The target is the mycothiol-dependent maleylpyruvate isomerase metal-binding domain-containing protein from Actinomycetota.

Target sequence: MDTSALETGYRELLETARAGGFGEPGGDGSWTADRVLAHVVASARLLGVTTAEVGAGTGPTYDNAPTTREAYLDAIARAAGGWDGLLSAARAAGLELVYVVRALGEDAAASPVPTRIVDGDTVRVEAPMPWSGVLNTHAEVHLPEHRARLEALRPG

Starting binder sequence: SMSEEEIRAKVKELLEKLKEAVKNNDYDKGIEYVDEIKDIAKEQDPESLEYKYSKAVRKAIKKLKKAGDKDNKKVLIRIDDLKALFGF

The two are predicted to dock like this:
């Protein structure tokens, strides 16, 4: 499967993250920079495992809700041991996702996966989705949004 | 205003026209149809994946138009992804 959108999404997000300079969230329920980047790690890992299962023909399901749990994100951030460790983890997880997606055949990429996508308390998708659709949505919508979340934490 | 059923029927029609326009490399018509889909999706919910992904599809069509590129396969896949997001 073509990976150009994923590669661009991760490159631009990681460039923003590497530049640093993030402040505290404004008290509106926004995540800290650590939680945003930990979510990037968690989502890349879950998408990577799920993509490998799609390629193997095991009939996986996908649910992004675990990647949004703040206690889990905090555990990822703690294990990373600081911002440089989080950057390294996000780069590695993003690269692994790109490699697994690159190896995915086009017929497998088009195959439907029972999919649940949540945004806070809102369920945005709860239906079978072509796996390419989940990956392209991640590349074209979610990665740019996470980059924007980091940018919003910079003093303006 | 249109009922949910009328909106859904309209979007389905526009998605079929969008796919046909892009298949024929008629990117001006493709942009016109995806703009109609985008406007409907935004009015329903500006935070929806349908709206946000329709913007990405529009950008991909505009890139093909600017380059004069007839290689439309990736954009046709994205149109099918957009159809699936709408539940079709």
């Amino acid at each position: 499967m073509d990976t150009s959108a994923l590669e661009t999404g991760y490159r631009e997000l990681l460039e923003t993250a590497r530049a640093g300079g993030f402040g505290e969230p404004g008290g509106d329920g926004s995540w800290t920079a650590d939680r945003v980047l930990a979510h990037v790690v968690a989502s890349a890992r879950l998408l990577g495992v799920t993509t490998a299962e799609v390629g193997a023909g095991t009939g996986p399901t996908y649910d992004n809700a675990p990647t949004t749990r703040e206690a889990y994100l905090d555990a990822i951030a703690r294990a990373a041991g600081g911002w440089d460790g989080l950057l390294s983890a996000a780069r590695a997880a993003g690269l692994e996702l790109v490699y697994v997606v690159r190896a995915l055949g086009e017929d497998a990429a088009a195959s439907p996966v029972p999919t649940r996508i949540v945004d806070g308390d809102t369920v945005r998708v709860e239906a079978p989705m072509p796996w390419s659709g989940v990956l392209n949505t991640h590349a074209e919508v979610h990665l740019p949004e996470h980059r924007a979340r980091l940018e919003a934490l910079r003093p303006g | 205003s249109m009922s949910e059923e009328e909106i859904r029927a309209k979007v389905k029609e526009l998605l079929e026209k969008l796919k046909e326009a892009v298949k024929n490399n008629d990117y001006d018509k493709g942009i016109e149809y995806v703009d109609e889909i985008k406007d409907i999706a935004k009015e329903q919910d500006p935070e929806s994946l349908e709206y946000k992904y329709s913007k990405a599809v529009r950008k991909a069509i505009k890139k093909l138009k600017k380059a004069g590129d007839k290689d439309n396969k990736k954009v046709l896949i994205r149109i099918d992804d957009l159809k699936a997001l709408f539940g079709f």

Every structure and binding outcome here is computed rather than measured.

Q: Is K73F likely to hurt the starting binder's interaction with the target?

A: Yes, it is predicted to hurt it badly. Binder Lys73, in helix 4, only grazes target Glu106, yet with phenylalanine there the binder cannot be placed reliably. So slight a contact does not explain the loss. The starting binder remains the working design, the best so far and the base for each swap.

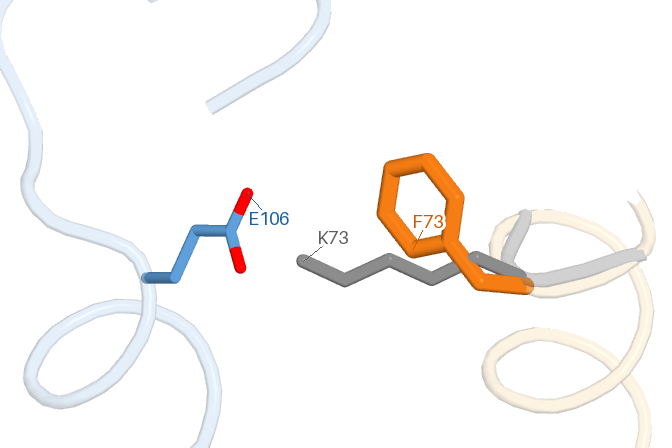
K73F overlaid on the earlier design's pose near target Glu106, with the old side chain gray, the new one orange and the target's residues blue. Only one of the repeated predictions is pictured each time, with dashes for its possible hydrogen bonds; a bond that most other predictions lack is treated as absent in the text.

Q: How does A84M compare with the working design?

A: It is predicted to underperform and is dropped. Binder Ala84, in helix 4, rests against target Met129 and Pro130. Methionine keeps only Pro130, and binder Asp81 loses its hydrogen bonds to target Ser132 and the Gly133 backbone. The longer side chain may disturb a close fit along this helix.

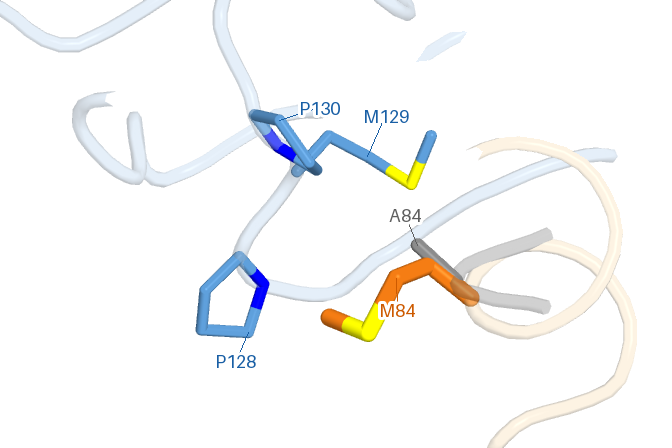
A84M with target Pro128, Met129 and Pro130.

Q: If K52H were the only difference from the working design, would binding stay the same?

A: No, predicted binding falls sharply. Binder Lys52, in helix 3, lies against target Val141 and Glu145 and forms a salt bridge with the glutamate. Histidine, shorter and mostly neutral, reaches only Val141. Target Arg124 also loses its salt bridge with binder Asp45, while gaining a backbone hydrogen bond with binder Glu47. The lost charge pairs are the likely cost, and lysine stays.

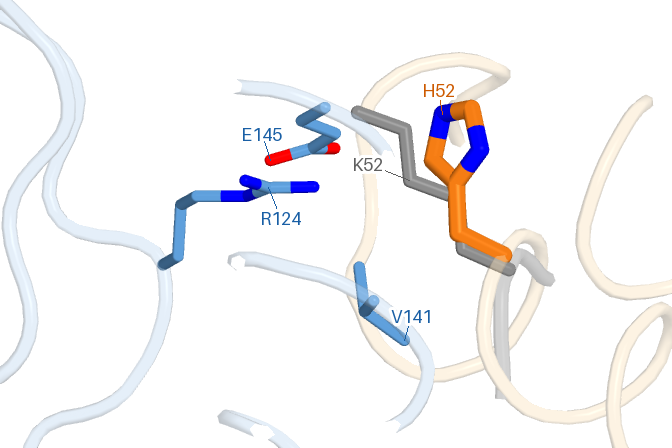
K52H with target Arg124, Val141 and Glu145.

Q: Would you expect K74L to loosen the binder's hold?

A: Yes, the modelled hold loosens greatly. Binder Lys74, in helix 4, sits against Asp2 in a target loop and makes a salt bridge with it. Leucine has no charge to offer that acid, which may be why no dependable bound arrangement emerges. The swap is discarded.

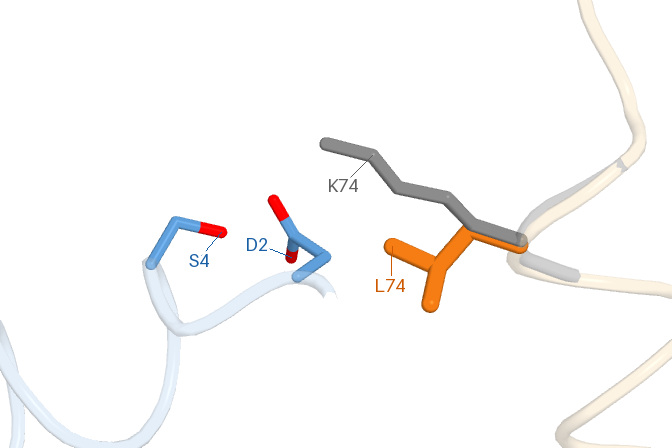
K74L overlaid on the earlier design's pose, with target Asp2 and Ser4.

Q: Is the effect of D45W on affinity positive, negative or null?

A: Strongly negative, by prediction. Asp45, in a binder loop, forms a salt bridge with target Arg124, whereas tryptophan finds no lasting contact. A new backbone hydrogen bond between binder Glu47 and that arginine apparently cannot replace the charge pairing, so aspartate stays.

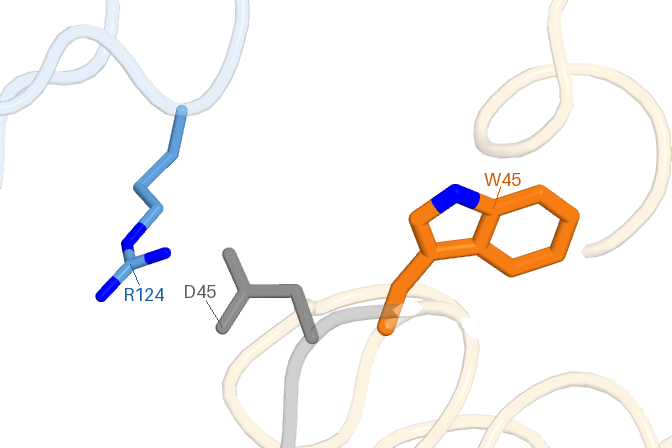
D45W with target Arg124.

Q: Could you tell me whether L49F is likely to hurt the interaction?

A: Yes, it is expected to hurt. Binder Leu49, in helix 3, nestles among target Ile117, Arg124 and Thr137. Phenylalanine gives up Thr137 and adds target Val125 and His142. Reaching farther need not mean fitting better, and the flat ring may suit this space less well than branched leucine, which is retained.

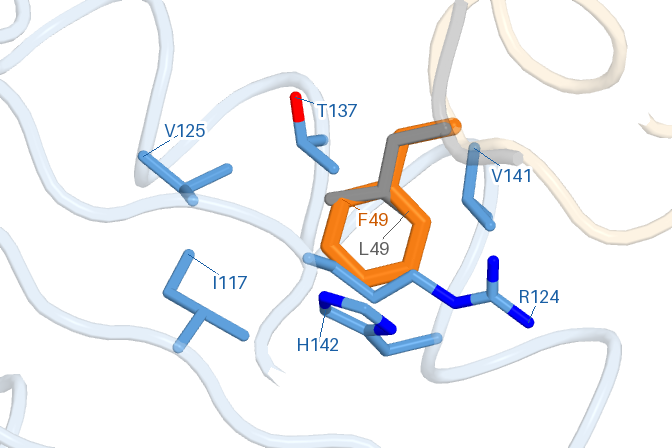
L49F with target Ile117, Arg124, Val125, Thr137, Val141 and His142.

Q: How does the design carrying E47D measure up to the working design?

A: It is predicted to be about equal. Whether glutamate or aspartate, this binder loop residue only brushes target Arg124. Shortening a peripheral side chain while keeping its charge seems to matter little, and the swap is not adopted.

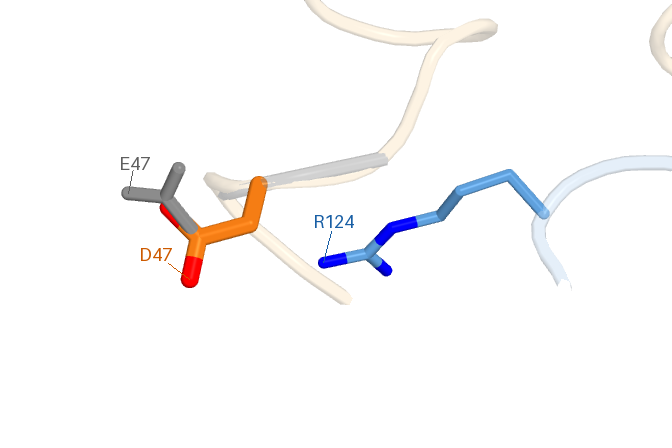
E47D with target Arg124.

Q: With K74R as the only change, would binding remain the same?

A: No, computed binding decreases. Arginine preserves the binder lysine's packing and salt bridge with target Asp2, and adds a hydrogen bond to target Ser4. These contacts do not explain the decline, though it suggests that charge is not all that matters here. Lysine is kept.

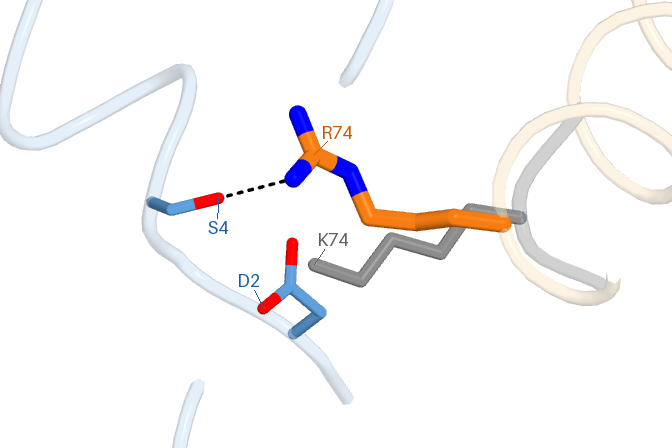
K74R with target Asp2 and Ser4.

Q: Should D81N be expected to loosen the binder's grip?

A: No, it tightens the predicted grip, and this becomes the working design. Binder Asp81, in helix 4, lies against target Gly133 and hydrogen-bonds to its backbone and to target Ser132 and Asn136. Asparagine keeps all of this except the backbone bond. Around target Glu140, binder Tyr53 gains a hydrogen bond, binder Arg78 gains packing and binder Ala56 loses contact. A neutral amide may be easier than a charged acid to bury against this polar, uncharged patch.

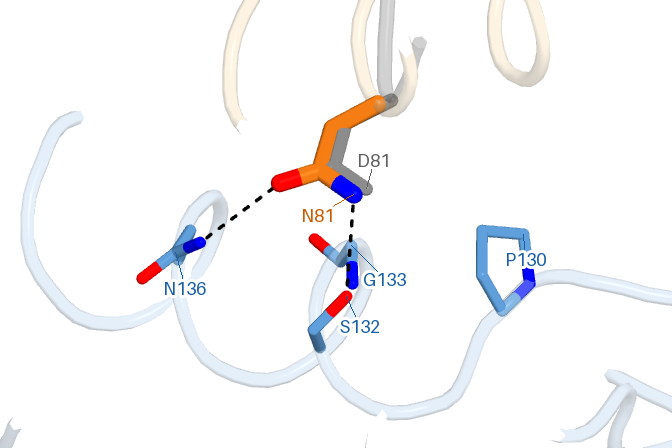
D81N with target Pro130, Ser132, Gly133 and Asn136.

Q: Does L49R have a positive, negative or null effect on affinity?

A: The predicted effect is large and negative. In the working design, binder Leu49 touches target Ile117, Arg124, Thr137 and His142. With arginine, the binder's position on the target becomes uncertain. A positive charge is probably unwelcome in a partly nonpolar site beside the target's own arginine, and leucine stays.

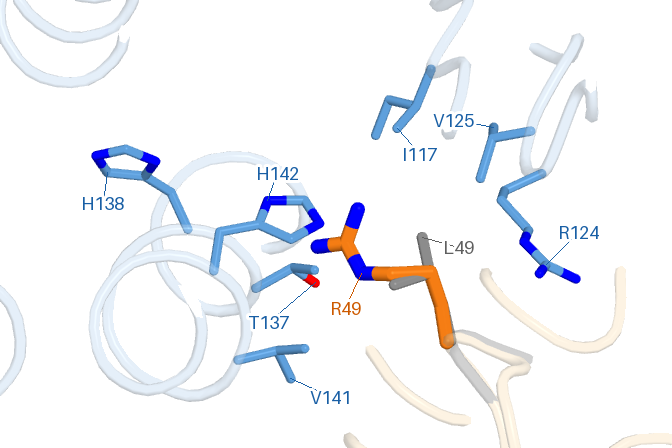
L49R overlaid on the earlier design's pose, with target residues including Ile117, Arg124, Thr137 and His142.

Q: Is L85F likely to harm the interaction?

A: Yes, the modelled interaction weakens. Binder Leu85, in helix 4, contacts target Met129, and phenylalanine extends this to target Val125, Gly133 and Thr137. However, binder Tyr53 loses its packing and hydrogen bond with target Glu140, and binder Glu47 comes near the similarly charged target Asp119. The extra bulk may shift the binder unfavorably, and the swap is left out.

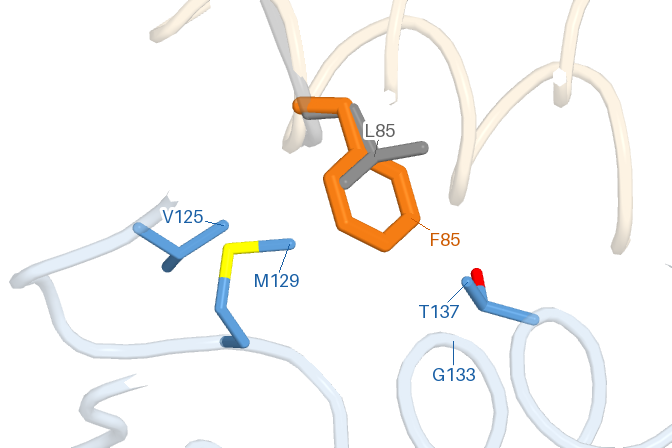
L85F with target Val125, Met129, Gly133 and Thr137.

Q: How does Y53F fare against the working design?

A: It is predicted to outperform it and is carried forward alongside D81N. Binder Tyr53, in helix 3, lies across target Asn136, Thr137, Glu140 and Val141. Phenylalanine covers the same residues without the hydrogen bond to Glu140, and binder Ala56 regains contact with that glutamate. The ring seems to do the useful work, while the hydroxyl may cost more to bury than its bond repays.

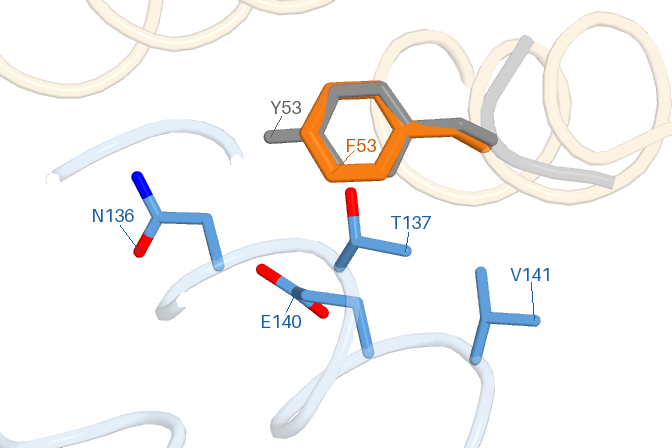
Y53F with target Asn136, Thr137, Glu140 and Val141.

Q: If F53L alone is applied to the new working design, does binding hold steady?

A: No, it is predicted to drop steeply. Binder Phe53 presses against target Asn136, Thr137, Glu140 and Val141, while leucine misses Asn136 and merely skims the rest. Being nonpolar is apparently not enough without the ring's breadth, so phenylalanine stays.

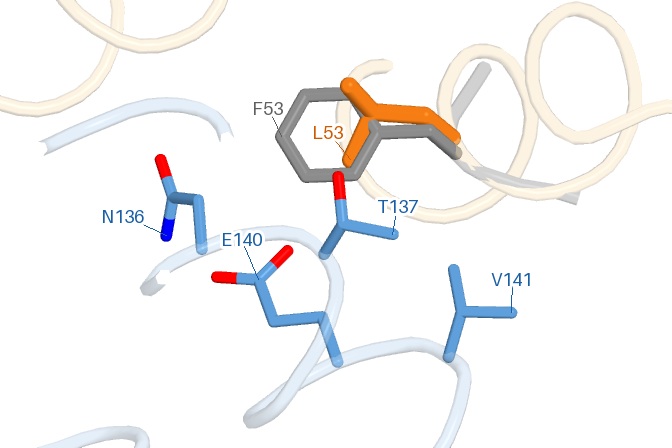
F53L with target Asn136, Thr137, Glu140 and Val141.

Q: Would E47D loosen the hold now that the working design carries D81N+Y53F?

A: No, the computed hold is essentially unchanged. Either acid in this binder loop still makes only glancing contact with target Arg124, which plausibly explains the tolerance. Glutamate remains.

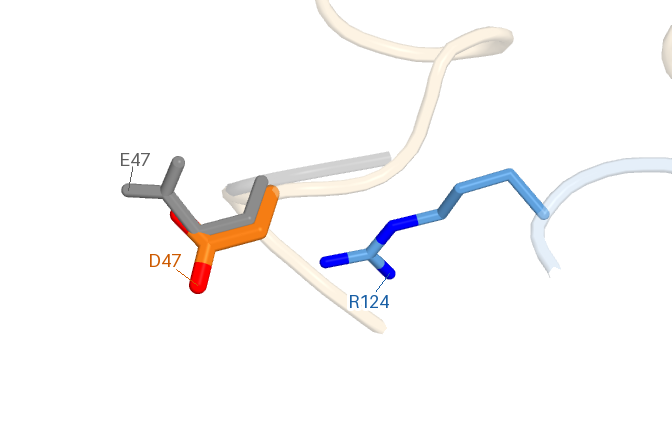
E47D beside target Arg124.

Q: Is R78L positive, negative or null for affinity?

A: Markedly negative in the prediction. Binder Arg78, in helix 4, forms a salt bridge with target Glu140. Leucine cannot do so, and this design yields no convincing complex. The charge pair probably helps anchor the helix, and arginine is retained.

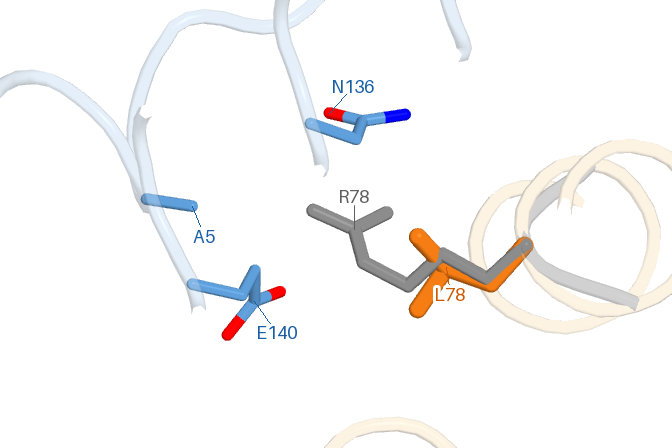
R78L overlaid on the earlier design's pose, with target Ala5, Asn136 and Glu140.

Q: Could you say whether K74I is likely to hurt the interaction?

A: Yes, the expected damage is severe. Isoleucine cannot reproduce the salt bridge from binder Lys74 to target Asp2, and, as with leucine, the binder has no reliable placement. That strengthens the case that a nonpolar side chain is a poor partner for this acid. The swap is rejected.

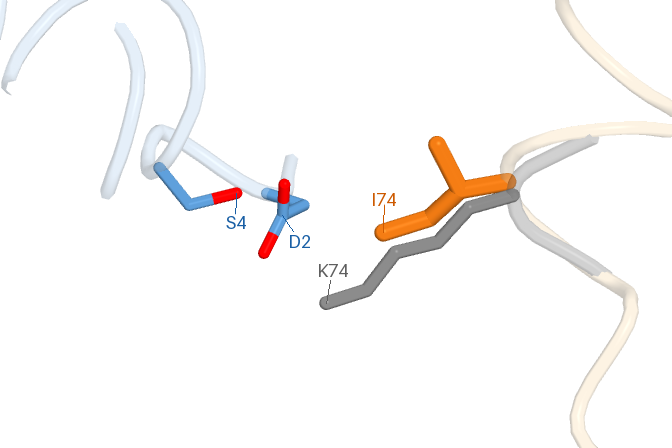
K74I overlaid on the earlier design's pose, with target Asp2 and Ser4.

Q: How does A84K perform relative to the working design?

A: It is predicted to do worse. Lysine keeps the binder alanine's contacts with target Met129 and Pro130, but binder Asn81 trades its hydrogen bonds to target Ser132 and Asn136 for a bond to Thr137. Binder Glu47 also approaches the negative charge of target Asp119, as it does with A84M. A long side chain again seems to unsettle the neighboring bonds, and alanine stays.

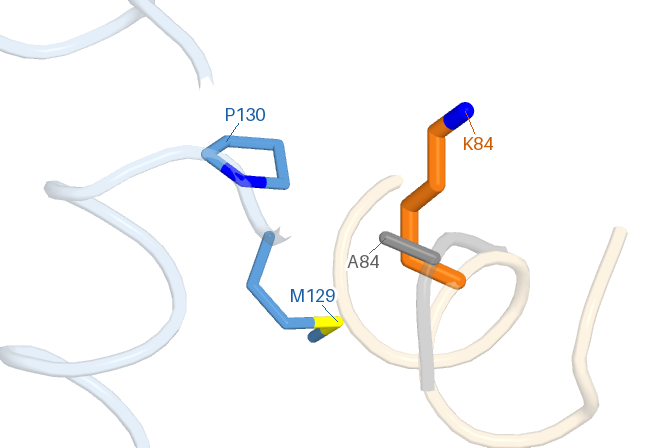
A84K with target Met129 and Pro130.

Q: Which design is best overall?

A: The one carrying D81N+Y53F, which has a confidently modelled interface and is predicted to bind far better than the starting binder.

Final sequence: SMSEEEIRAKVKELLEKLKEAVKNNDYDKGIEYVDEIKDIAKEQDPESLEYKFSKAVRKAIKKLKKAGDKDNKKVLIRIDNLKALFGF

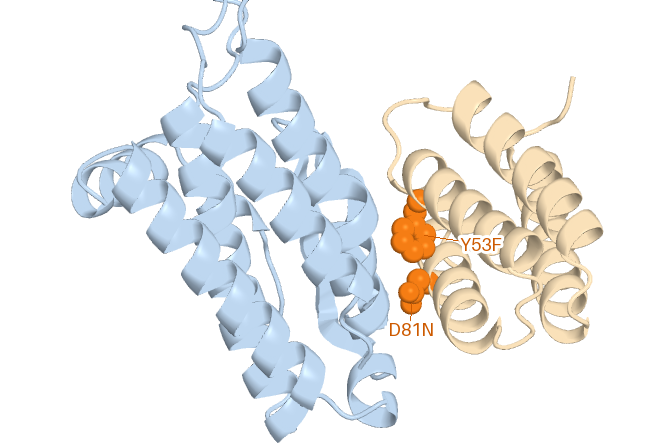
The whole final complex, with the target pale blue, the binder pale orange and the side chains changed by D81N+Y53F as orange spheres.

Q: What does this target want from a binder?

A: The predictions favor close packing from binder helices 3 and 4, supported by salt bridges. On the binder, that means Phe53 spread over the target helix from Asn136 to Val141, Leu49 beside target Ile117, Leu85 on target Met129, and a small Ala84 against target Met129 and Pro130. Neutral Asn81 is preferred to aspartate for bonding with target Ser132 and Asn136. The charges worth keeping are binder Asp45, Lys52, Lys74 and Arg78, paired respectively with target Arg124, Glu145, Asp2 and Glu140.

The predictions disfavor removing those charges, and even arginine falls short of lysine at binder position 74. They also argue against phenylalanine at binder positions 49, 73 and 85, arginine at 49, leucine at 53 and long side chains at 84, while position 47 accepts either acid. Overall, they favor side chains that fit without disturbing their neighbors over those that simply touch more of the target.